# Substitutions in a minibinder against the general stress protein CsbD

The target is the general stress protein CsbD from an unclassified Pseudomonas.

Target sequence: MTKPLNEIIKEKWKRLVGPAQIVWHELSIKELLKSDGDLDKLIVLVHTRCGMTKEEARKQIVSFFERHRTT

Starting binder sequence: SRRETLERLIFYARRAIRIDYNGSLSSREKARRIKRIARKMRRLLRFLDPDSEEYELSRRLVRMYERLGLSPSRFNNFAIMYIFILKNILEELN

The two are predicted to dock like this:
Amino acid sequence: MTKPLNEIIKEKWKRLVGPAQIVWHELSIKELLKSDGDLDKLIVLVHTRCGMTKEEARKQIVSFFERHRTT
Amino acid sequence: SRRETLERLIFYARRAIRIDYNGSLSSREKARRIKRIARKMRRLLRFLDPDSEEYELSRRLVRMYERLGLSPSRFNNFAIMYIFILKNILEELN
Repeated sequence: MTKPLNEIIKEKWKRLVGPAQIVWHELSIKELLKSDGDLDKLIVLVHTRCGMTKEEARKQIVSFFERHRTT
Repeated sequence: SRRETLERLIFYARRAIRIDYNGSLSSREKARRIKRIARKMRRLLRFLDPDSEEYELSRRLVRMYERLGLSPSRFNNFAIMYIFILKNILEELN
């Protein structure tokens, strides 16, 4: 059995803030680091800063997480 | 200008990435919108030096977007790297 996705992402989150900032350029690297890769914190940030619903933010962030599961 | 062209290319590539991540769109609608972005990016290529790195990478990404198949998400890692490279080129222009 593999680790849960959220655990995988949290372990490598410092390496992912650059790519994340490329996708959601409205967010600073500092904000992304402070989120510690937490899905709920990232949903709030993307919702408020990028002007999308929490539902859409969740879908985008999960897509980002899944893309980086094996990187 | 070269700076303005690179900034526009980054803008379009980022939009294409976000379209692919948009869970409210079907795969067909994602492909349609990304192909429209590709046409806009292709028009910008004429303002780049054809011997430059940014021209080669931009042309490659545009061709990937124009020829989208069943898995548009396959190109997002290349697009993220592409944006990173273009941003580095922009920083060197200053």

All structures, and the effect of every sequence change, are computed predictions rather than measurements.

## Arg18→Glu/Asp20→Glu/Asn22→Arg

When Arg18→Glu/Asp20→Glu/Asn22→Arg is introduced into the template (the best design so far, here the starting binder), predicted binding is greatly weakened. Binder Arg18, on helix 1, normally lies against target Val23 and Trp24, hydrogen-bonds to the Val23 backbone and forms a salt bridge with Glu26. The candidate has no reliable placement, plausibly because glutamate cannot donate that hydrogen bond and repels Glu26.

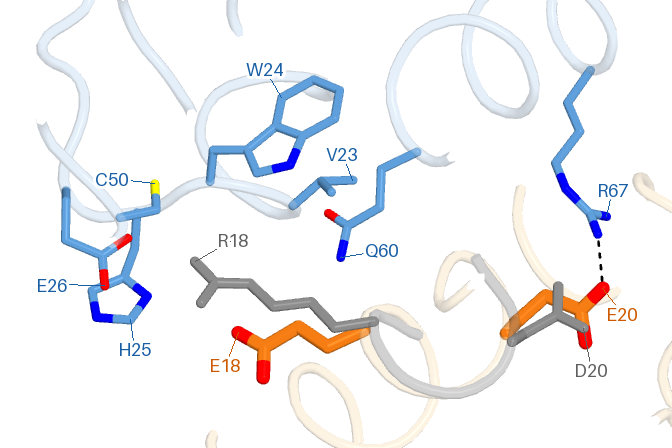
Arg18→Glu/Asp20→Glu near target Val23, Trp24, Glu26 and Arg67, with old side chains gray, new ones orange and target residues blue. The close-ups each come from a single predicted structure, whose polar contacts are dashed; a bond that most other predictions lack is treated as absent in the text.

## Tyr21→Ile/Ile80→Val/Lys87→Arg

The predicted change in binding for Tyr21→Ile/Ile80→Val/Lys87→Arg is a large decrease. In the template, Tyr21 on helix 1 rests against target Val23, Gln60, Ser63 and Phe64, while Ile80 on binder helix 4 covers target Pro19, Ile22 and Val23. Shrinking both side chains may leave this largely nonpolar surface poorly covered.

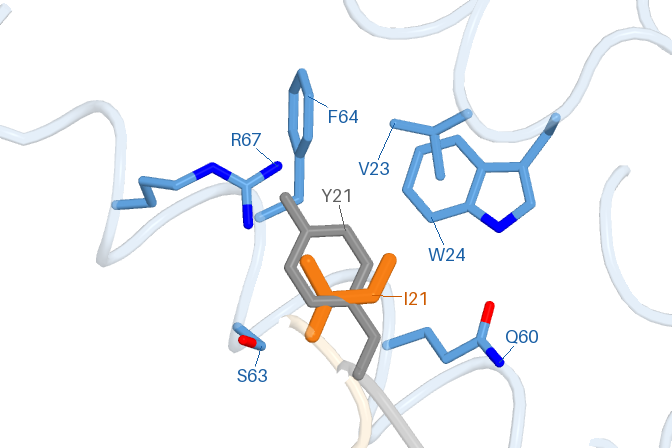
Tyr21→Ile among target Val23, Gln60, Ser63 and Phe64.

## Arg14→Lys/Tyr21→Glu

The Arg14→Lys/Tyr21→Glu candidate falls far below the template in modelled binding. Binder Arg14, on helix 1, ordinarily hydrogen-bonds to target His25 and the Ile22 backbone. Lysine offers fewer hydrogen-bond donors, and glutamate at position 21 would bring a charge against target Val23 and Phe64.

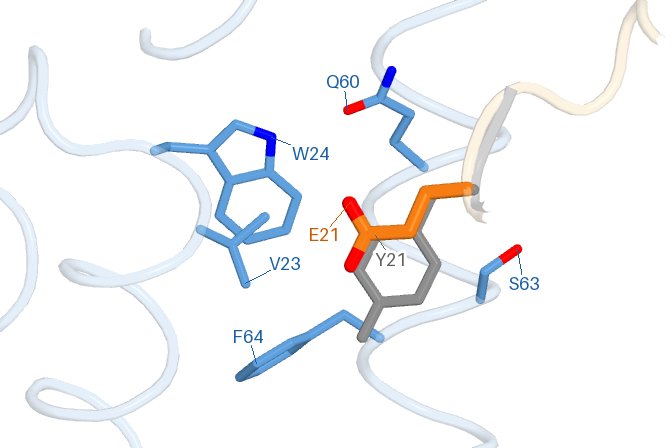
Tyr21→Glu, overlaid on the template's pose, near target Val23 and Phe64.

## Tyr21→Phe/Phe84→Tyr/Ile85→Val

Tyr21→Phe/Phe84→Tyr/Ile85→Val is expected to weaken the complex severely. Binder position 21 keeps its ring but loses its hydroxyl. In the template, Phe84 only grazes target Ile22 and Ile85 makes no lasting contact, so the contacts do not explain so large a loss.

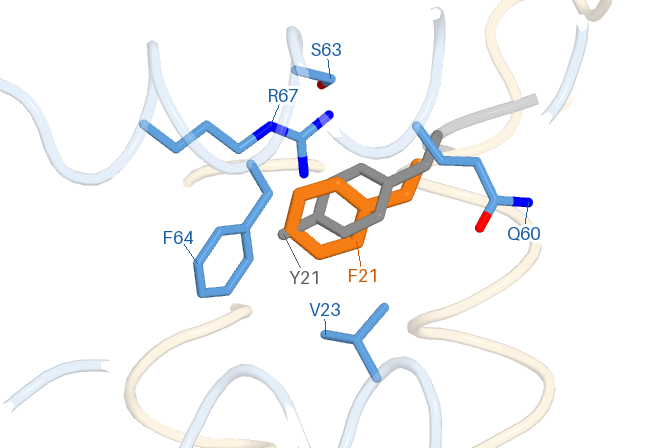
Tyr21→Phe beside target Val23, Gln60, Ser63 and Phe64.

## Ile17→Leu/Asn22→Val/Asn77→Asp

Adding Ile17→Leu/Asn22→Val/Asn77→Asp is predicted to make binding much weaker. In the template, Ile17 on helix 1 sits against target Val23, and Asn77 on helix 4 brushes target His68. Leucine's different branching may fit poorly, or valine may strain the binder's loop at position 22.

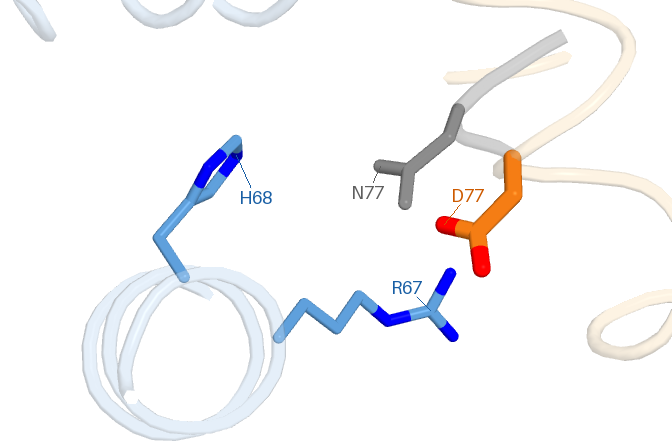
Asn77→Asp near target Arg67 and His68.

## Arg14→Trp/Tyr21→Arg/Arg74→Lys

With Arg14→Trp/Tyr21→Arg/Arg74→Lys in the template, computed binding weakens sharply. Tryptophan probably cannot reproduce the hydrogen bonds of binder Arg14, and a flexible cation replaces the ring that meets target Val23 and Phe64. Binder Arg74 has no persistent target contact to lose.

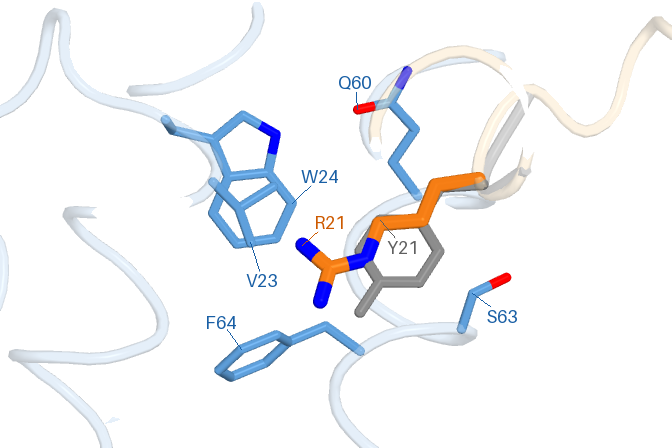
Tyr21→Arg, overlaid on the template's pose, near target Val23, Trp24 and Phe64.

## Tyr21→Met/Asn77→Asp/Phe84→Glu

For Tyr21→Met/Asn77→Asp/Phe84→Glu, the prediction is a steep decrease in binding. Methionine is hydrophobic but lacks the flat face that binder Tyr21 presents to the target. The two new acids on helix 4, one near the nonpolar target Ile22, may add to the cost.

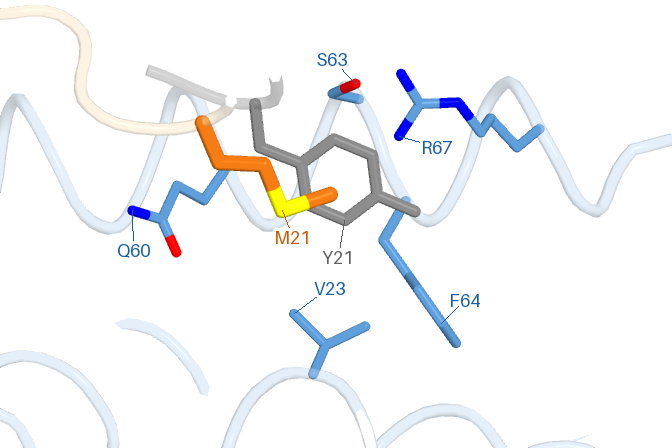
Tyr21→Met among target Val23, Gln60, Ser63 and Phe64.

## Arg14→Lys/Gly23→Ala

In predicted binding, the Arg14→Lys/Gly23→Ala candidate underperforms the template by a wide margin. Lysine keeps the charge of binder Arg14 but may not bridge target Ile22 and His25. Binder Gly23 only skims target Lys59, although its loop may need a backbone conformation that alanine disfavors.

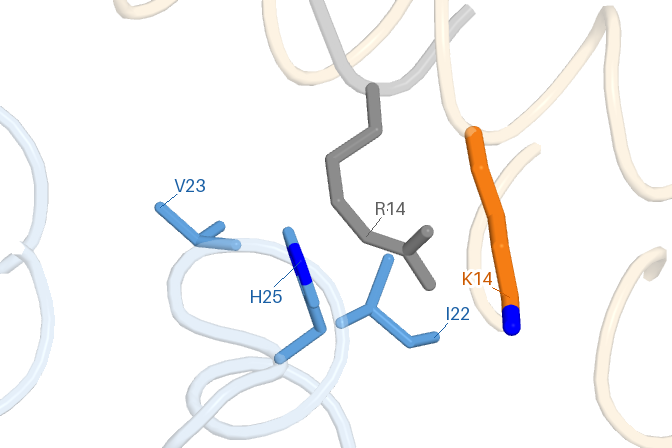
Arg14→Lys beside target Ile22, Val23 and His25.

## Tyr21→Glu/Gly23→Pro/Lys87→Arg

Tyr21→Glu/Gly23→Pro/Lys87→Arg is expected to destabilize the complex greatly. A carboxylate replaces the ring facing target Val23 and Phe64, and proline restricts the adjoining binder loop. Either could explain why no dependable binding mode emerges. The starting binder remains the template.

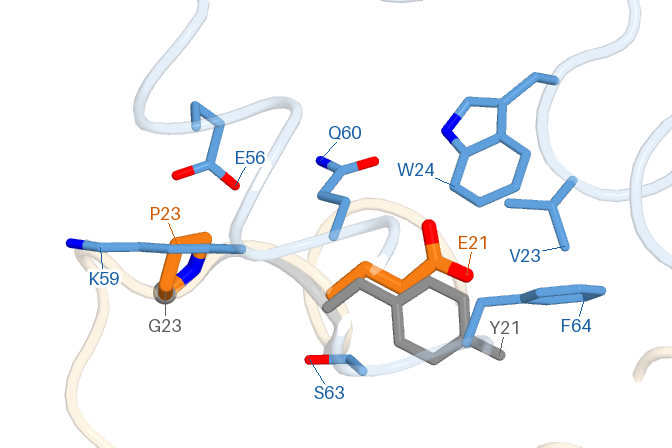
Tyr21→Glu/Gly23→Pro, overlaid on the template's pose, near target Val23, Lys59, Gln60 and Phe64.

## Arg14→Glu/Ser73→Glu/Asn94→Gln

Adding Arg14→Glu/Ser73→Glu/Asn94→Gln is predicted to make binding tighter, and all three substitutions enter the template. Binder Glu14 loses arginine's hydrogen bonds and scarcely reaches target Ile22, and neighboring contacts rearrange. Binder Ile17 moves from target Val23 to Ile22. Binder Arg18 gives up its bonds to target Glu26 and the Val23 backbone and now leans on His25, while binder Tyr21 gains a backbone hydrogen bond to target Gln60.

Glu73, in a binder loop, lies against target Arg67 as serine did, and its negative charge may suit that neighbor. Binder Gln94 makes no lasting contact. The gain cannot be assigned to any one substitution.

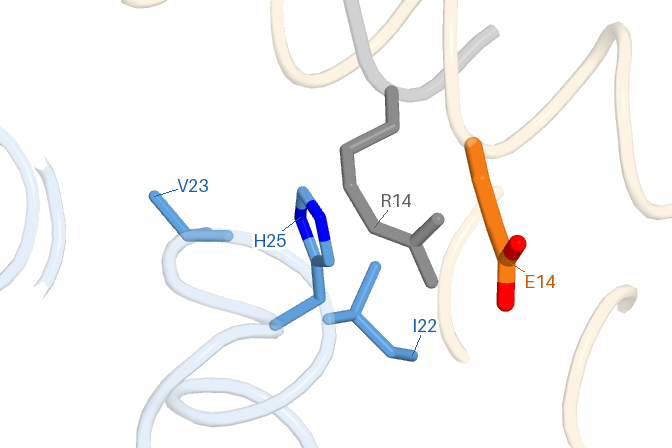
Arg14→Glu beside target Ile22, Val23 and His25.

## Asp20→Glu/Ile83→Lys

When Asp20→Glu/Ile83→Lys is introduced, modelled binding is far weaker. In the new template, Asp20 on helix 1 forms a salt bridge with target Arg67, and Ile83 on helix 4 rests on target Ile22. The longer acid may misalign the bridge, and lysine would put a charge into a hydrophobic contact.

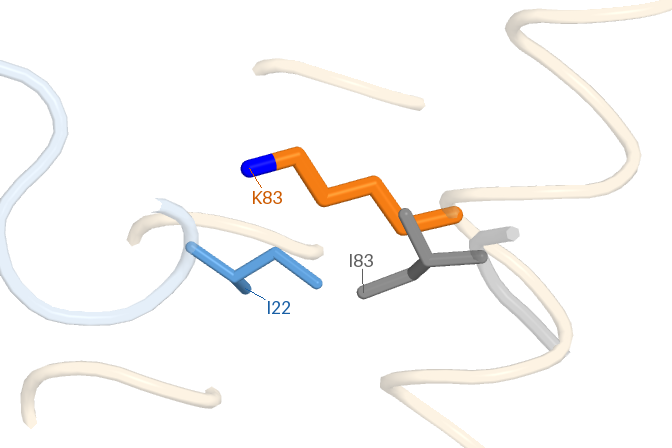
Ile83→Lys beside target Ile22.

## Arg18→Lys/Tyr21→Ile/Phe84→Met

The computed effect of Arg18→Lys/Tyr21→Ile/Phe84→Met is a large decrease in binding. In this template, Arg18 hydrogen-bonds to the target Ile22 backbone, Tyr21 additionally reaches target Arg67, and Phe84 covers target Gly18, Pro19 and Ile22. Removing a guanidinium group and two rings probably disrupts all three sites.

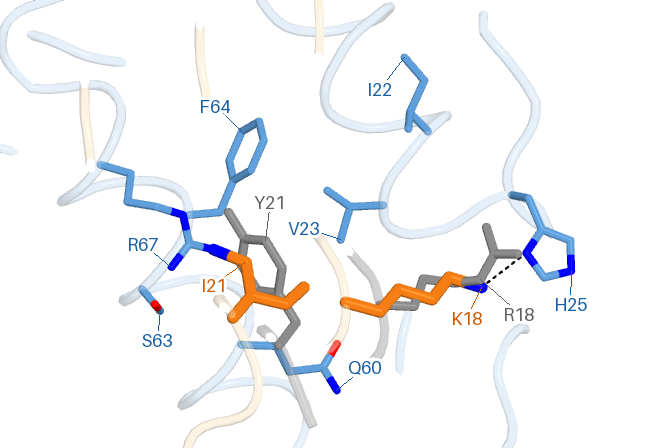
Arg18→Lys/Tyr21→Ile near target Ile22, Val23, His25, Gln60 and Phe64.

## Glu14→Arg/Glu73→Ser

The Glu14→Arg/Glu73→Ser candidate underperforms the template in predicted binding. Binder Arg14 regains its hydrogen bond to the target Ile22 backbone, the contacts of binder Ile17, Arg18 and Tyr21 shift back, and Ser73 still touches target Arg67. Only Gln94 distinguishes this sequence from the start, so that residue alone does not account for the earlier gain. Losing the acid beside Arg67 is a plausible cause.

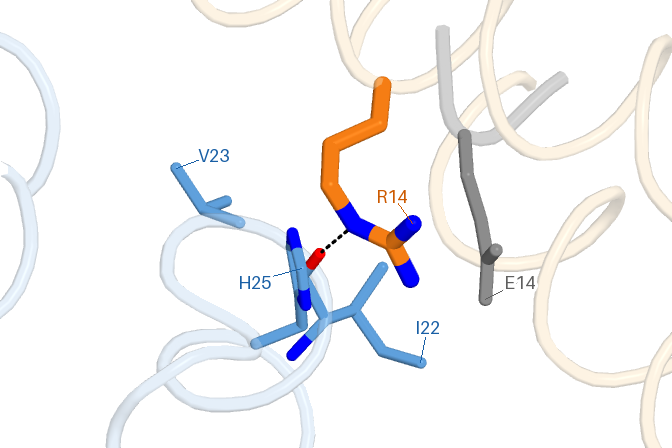
Glu14→Arg near target Ile22, Val23 and His25.

## Ile17→Leu/Leu70→Gly

Ile17→Leu/Leu70→Gly is expected to weaken the complex greatly. Leucine may not match the fit of binder Ile17 against target Ile22. Binder Leu70 has no sustained target contact, but glycine there could loosen the fold near Glu73.

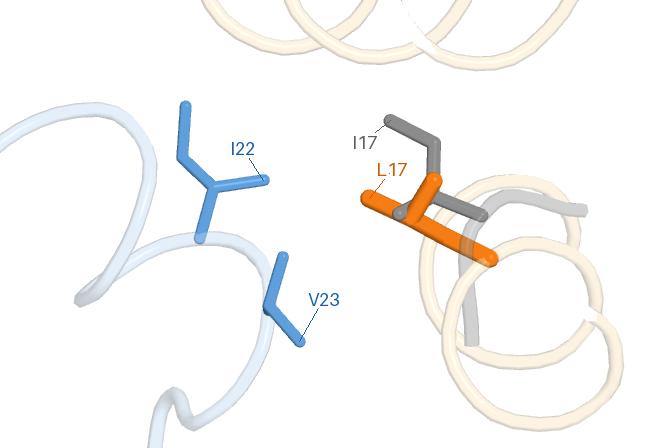
Ile17→Leu beside target Ile22 and Val23.

## Tyr21→Glu/Glu73→Ser

Adding Tyr21→Glu/Glu73→Ser makes predicted binding much weaker. Both template residues touch target Arg67, and the tyrosine also spans target Val23, Gln60, Ser63 and Phe64. An acid at position 21 seems unable to compensate for losing both the ring and the loop's charge.

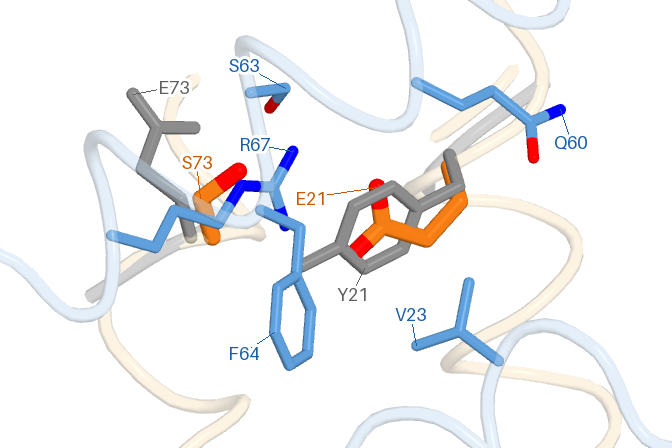
Tyr21→Glu/Glu73→Ser, overlaid on the template's pose, near target Val23, Phe64 and Arg67.

## Arg18→Asn/Phe84→Met

When Arg18→Asn/Phe84→Met is introduced, predicted binding is weakened, and the template stays unchanged. The short binder Asn18 loses the hydrogen bond to the target Ile22 backbone and the contact with His25, and hardly reaches Val23. Binder Met84 keeps target Ile22 but not Gly18 or Pro19, and binder Ile17 also parts from Ile22. This thinner packing probably explains the decline.

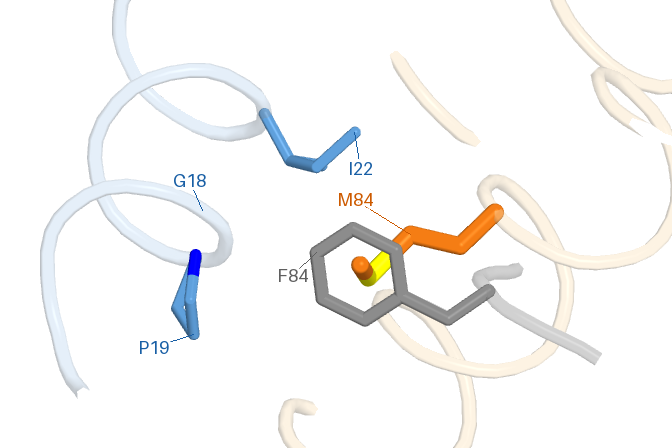
Phe84→Met beside target Gly18, Pro19 and Ile22.

## Glu14→Arg/Asn76→Asp

The predicted change in binding for Glu14→Arg/Asn76→Asp is a large increase, and this candidate becomes the template. On binder helix 4, Asp76 forms a salt bridge with target Arg67, which asparagine only grazed. Binder Arg14 again bonds to the target Ile22 backbone and rests on His25. Binder Ile17 returns to target Val23, and Arg18 recovers its bonds to target Glu26 and the Val23 backbone, although binder Tyr21 loses its backbone bond to Gln60.

The same arginine accompanies a loss when paired with Glu73→Ser. This suggests that acids around target Arg67 matter, though neither substitution is tested alone.

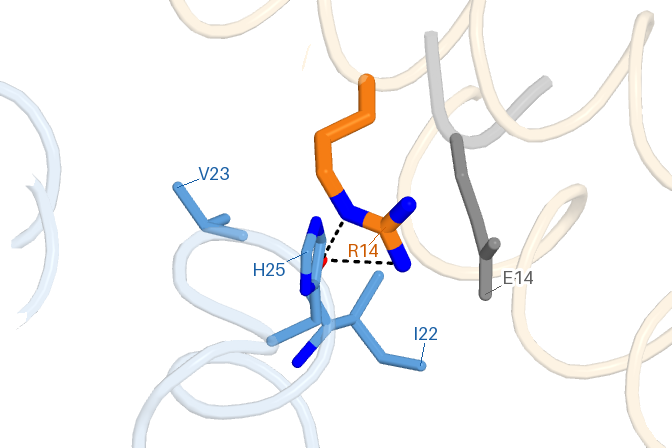
Glu14→Arg beside target Ile22, Val23 and His25.

## Arg14→Lys/Asp76→Leu/Lys87→Leu

The Arg14→Lys/Asp76→Leu/Lys87→Leu candidate falls far short of the template in modelled binding and is not retained. Leucine at position 76 cannot form the salt bridge with target Arg67. The other substitutions may disturb target Ile22, whose backbone accepts a hydrogen bond from binder Arg14 and against which binder Lys87 lies.

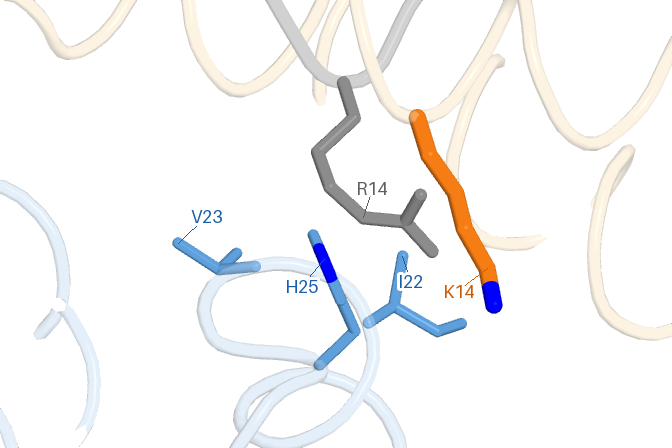
Arg14→Lys near target Ile22, Val23 and His25.

## The final design: Ser73→Glu/Asn76→Asp/Asn94→Gln

The best design overall is the Glu14→Arg/Asn76→Asp candidate. With Arg14 restored, it differs from the start by Ser73→Glu/Asn76→Asp/Asn94→Gln. Its interface is modelled with confidence, and its predicted binding is far better than that of the starting binder.

Final binder sequence: SRRETLERLIFYARRAIRIDYNGSLSSREKARRIKRIARKMRRLLRFLDPDSEEYELSRRLVRMYERLGLSPERFDNFAIMYIFILKNILEELQ

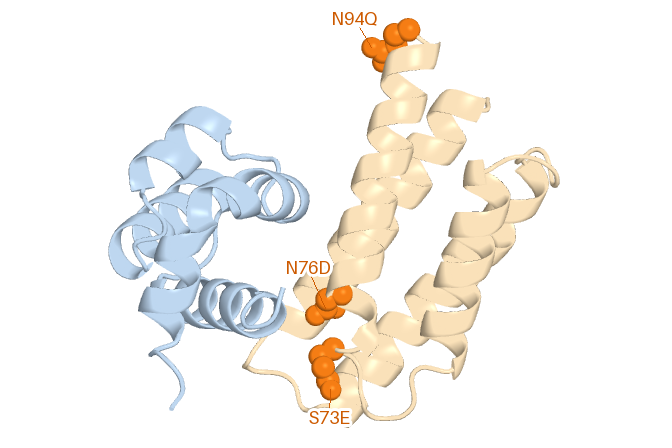
The whole final complex, with the target pale blue, the binder pale orange and the side chains that differ from the start as orange spheres.

The predictions favor a binder that covers the target's nonpolar Pro19, Ile22, Val23 and Phe64, using isoleucines at binder positions 17, 80 and 83 and tyrosine at 21. They favor long hydrogen-bond donors alongside: Arg14 for the target Ile22 backbone, and Arg18 for the target Val23 backbone and Glu26. Position 14 has some latitude, since glutamate there appears in an improved candidate. Around target Arg67, they favor an acidic group of binder residues, with Asp20 and Asp76 forming salt bridges and Glu73 lying close, while neutral Asn77 bonds to the Arg67 backbone.

The predictions disfavor every candidate that replaces binder Tyr21, even with phenylalanine, as well as those that shorten Arg18 or put a charge at position 83 or 84. Seemingly mild exchanges (Arg14→Lys, Ile17→Leu, Asp20→Glu and Asn77→Asp) also occur only in candidates predicted to bind far more weakly. Because every candidate carries several substitutions, these are inferred preferences, with the most consistent support for keeping Tyr21 and placing acids at suitable positions around target Arg67.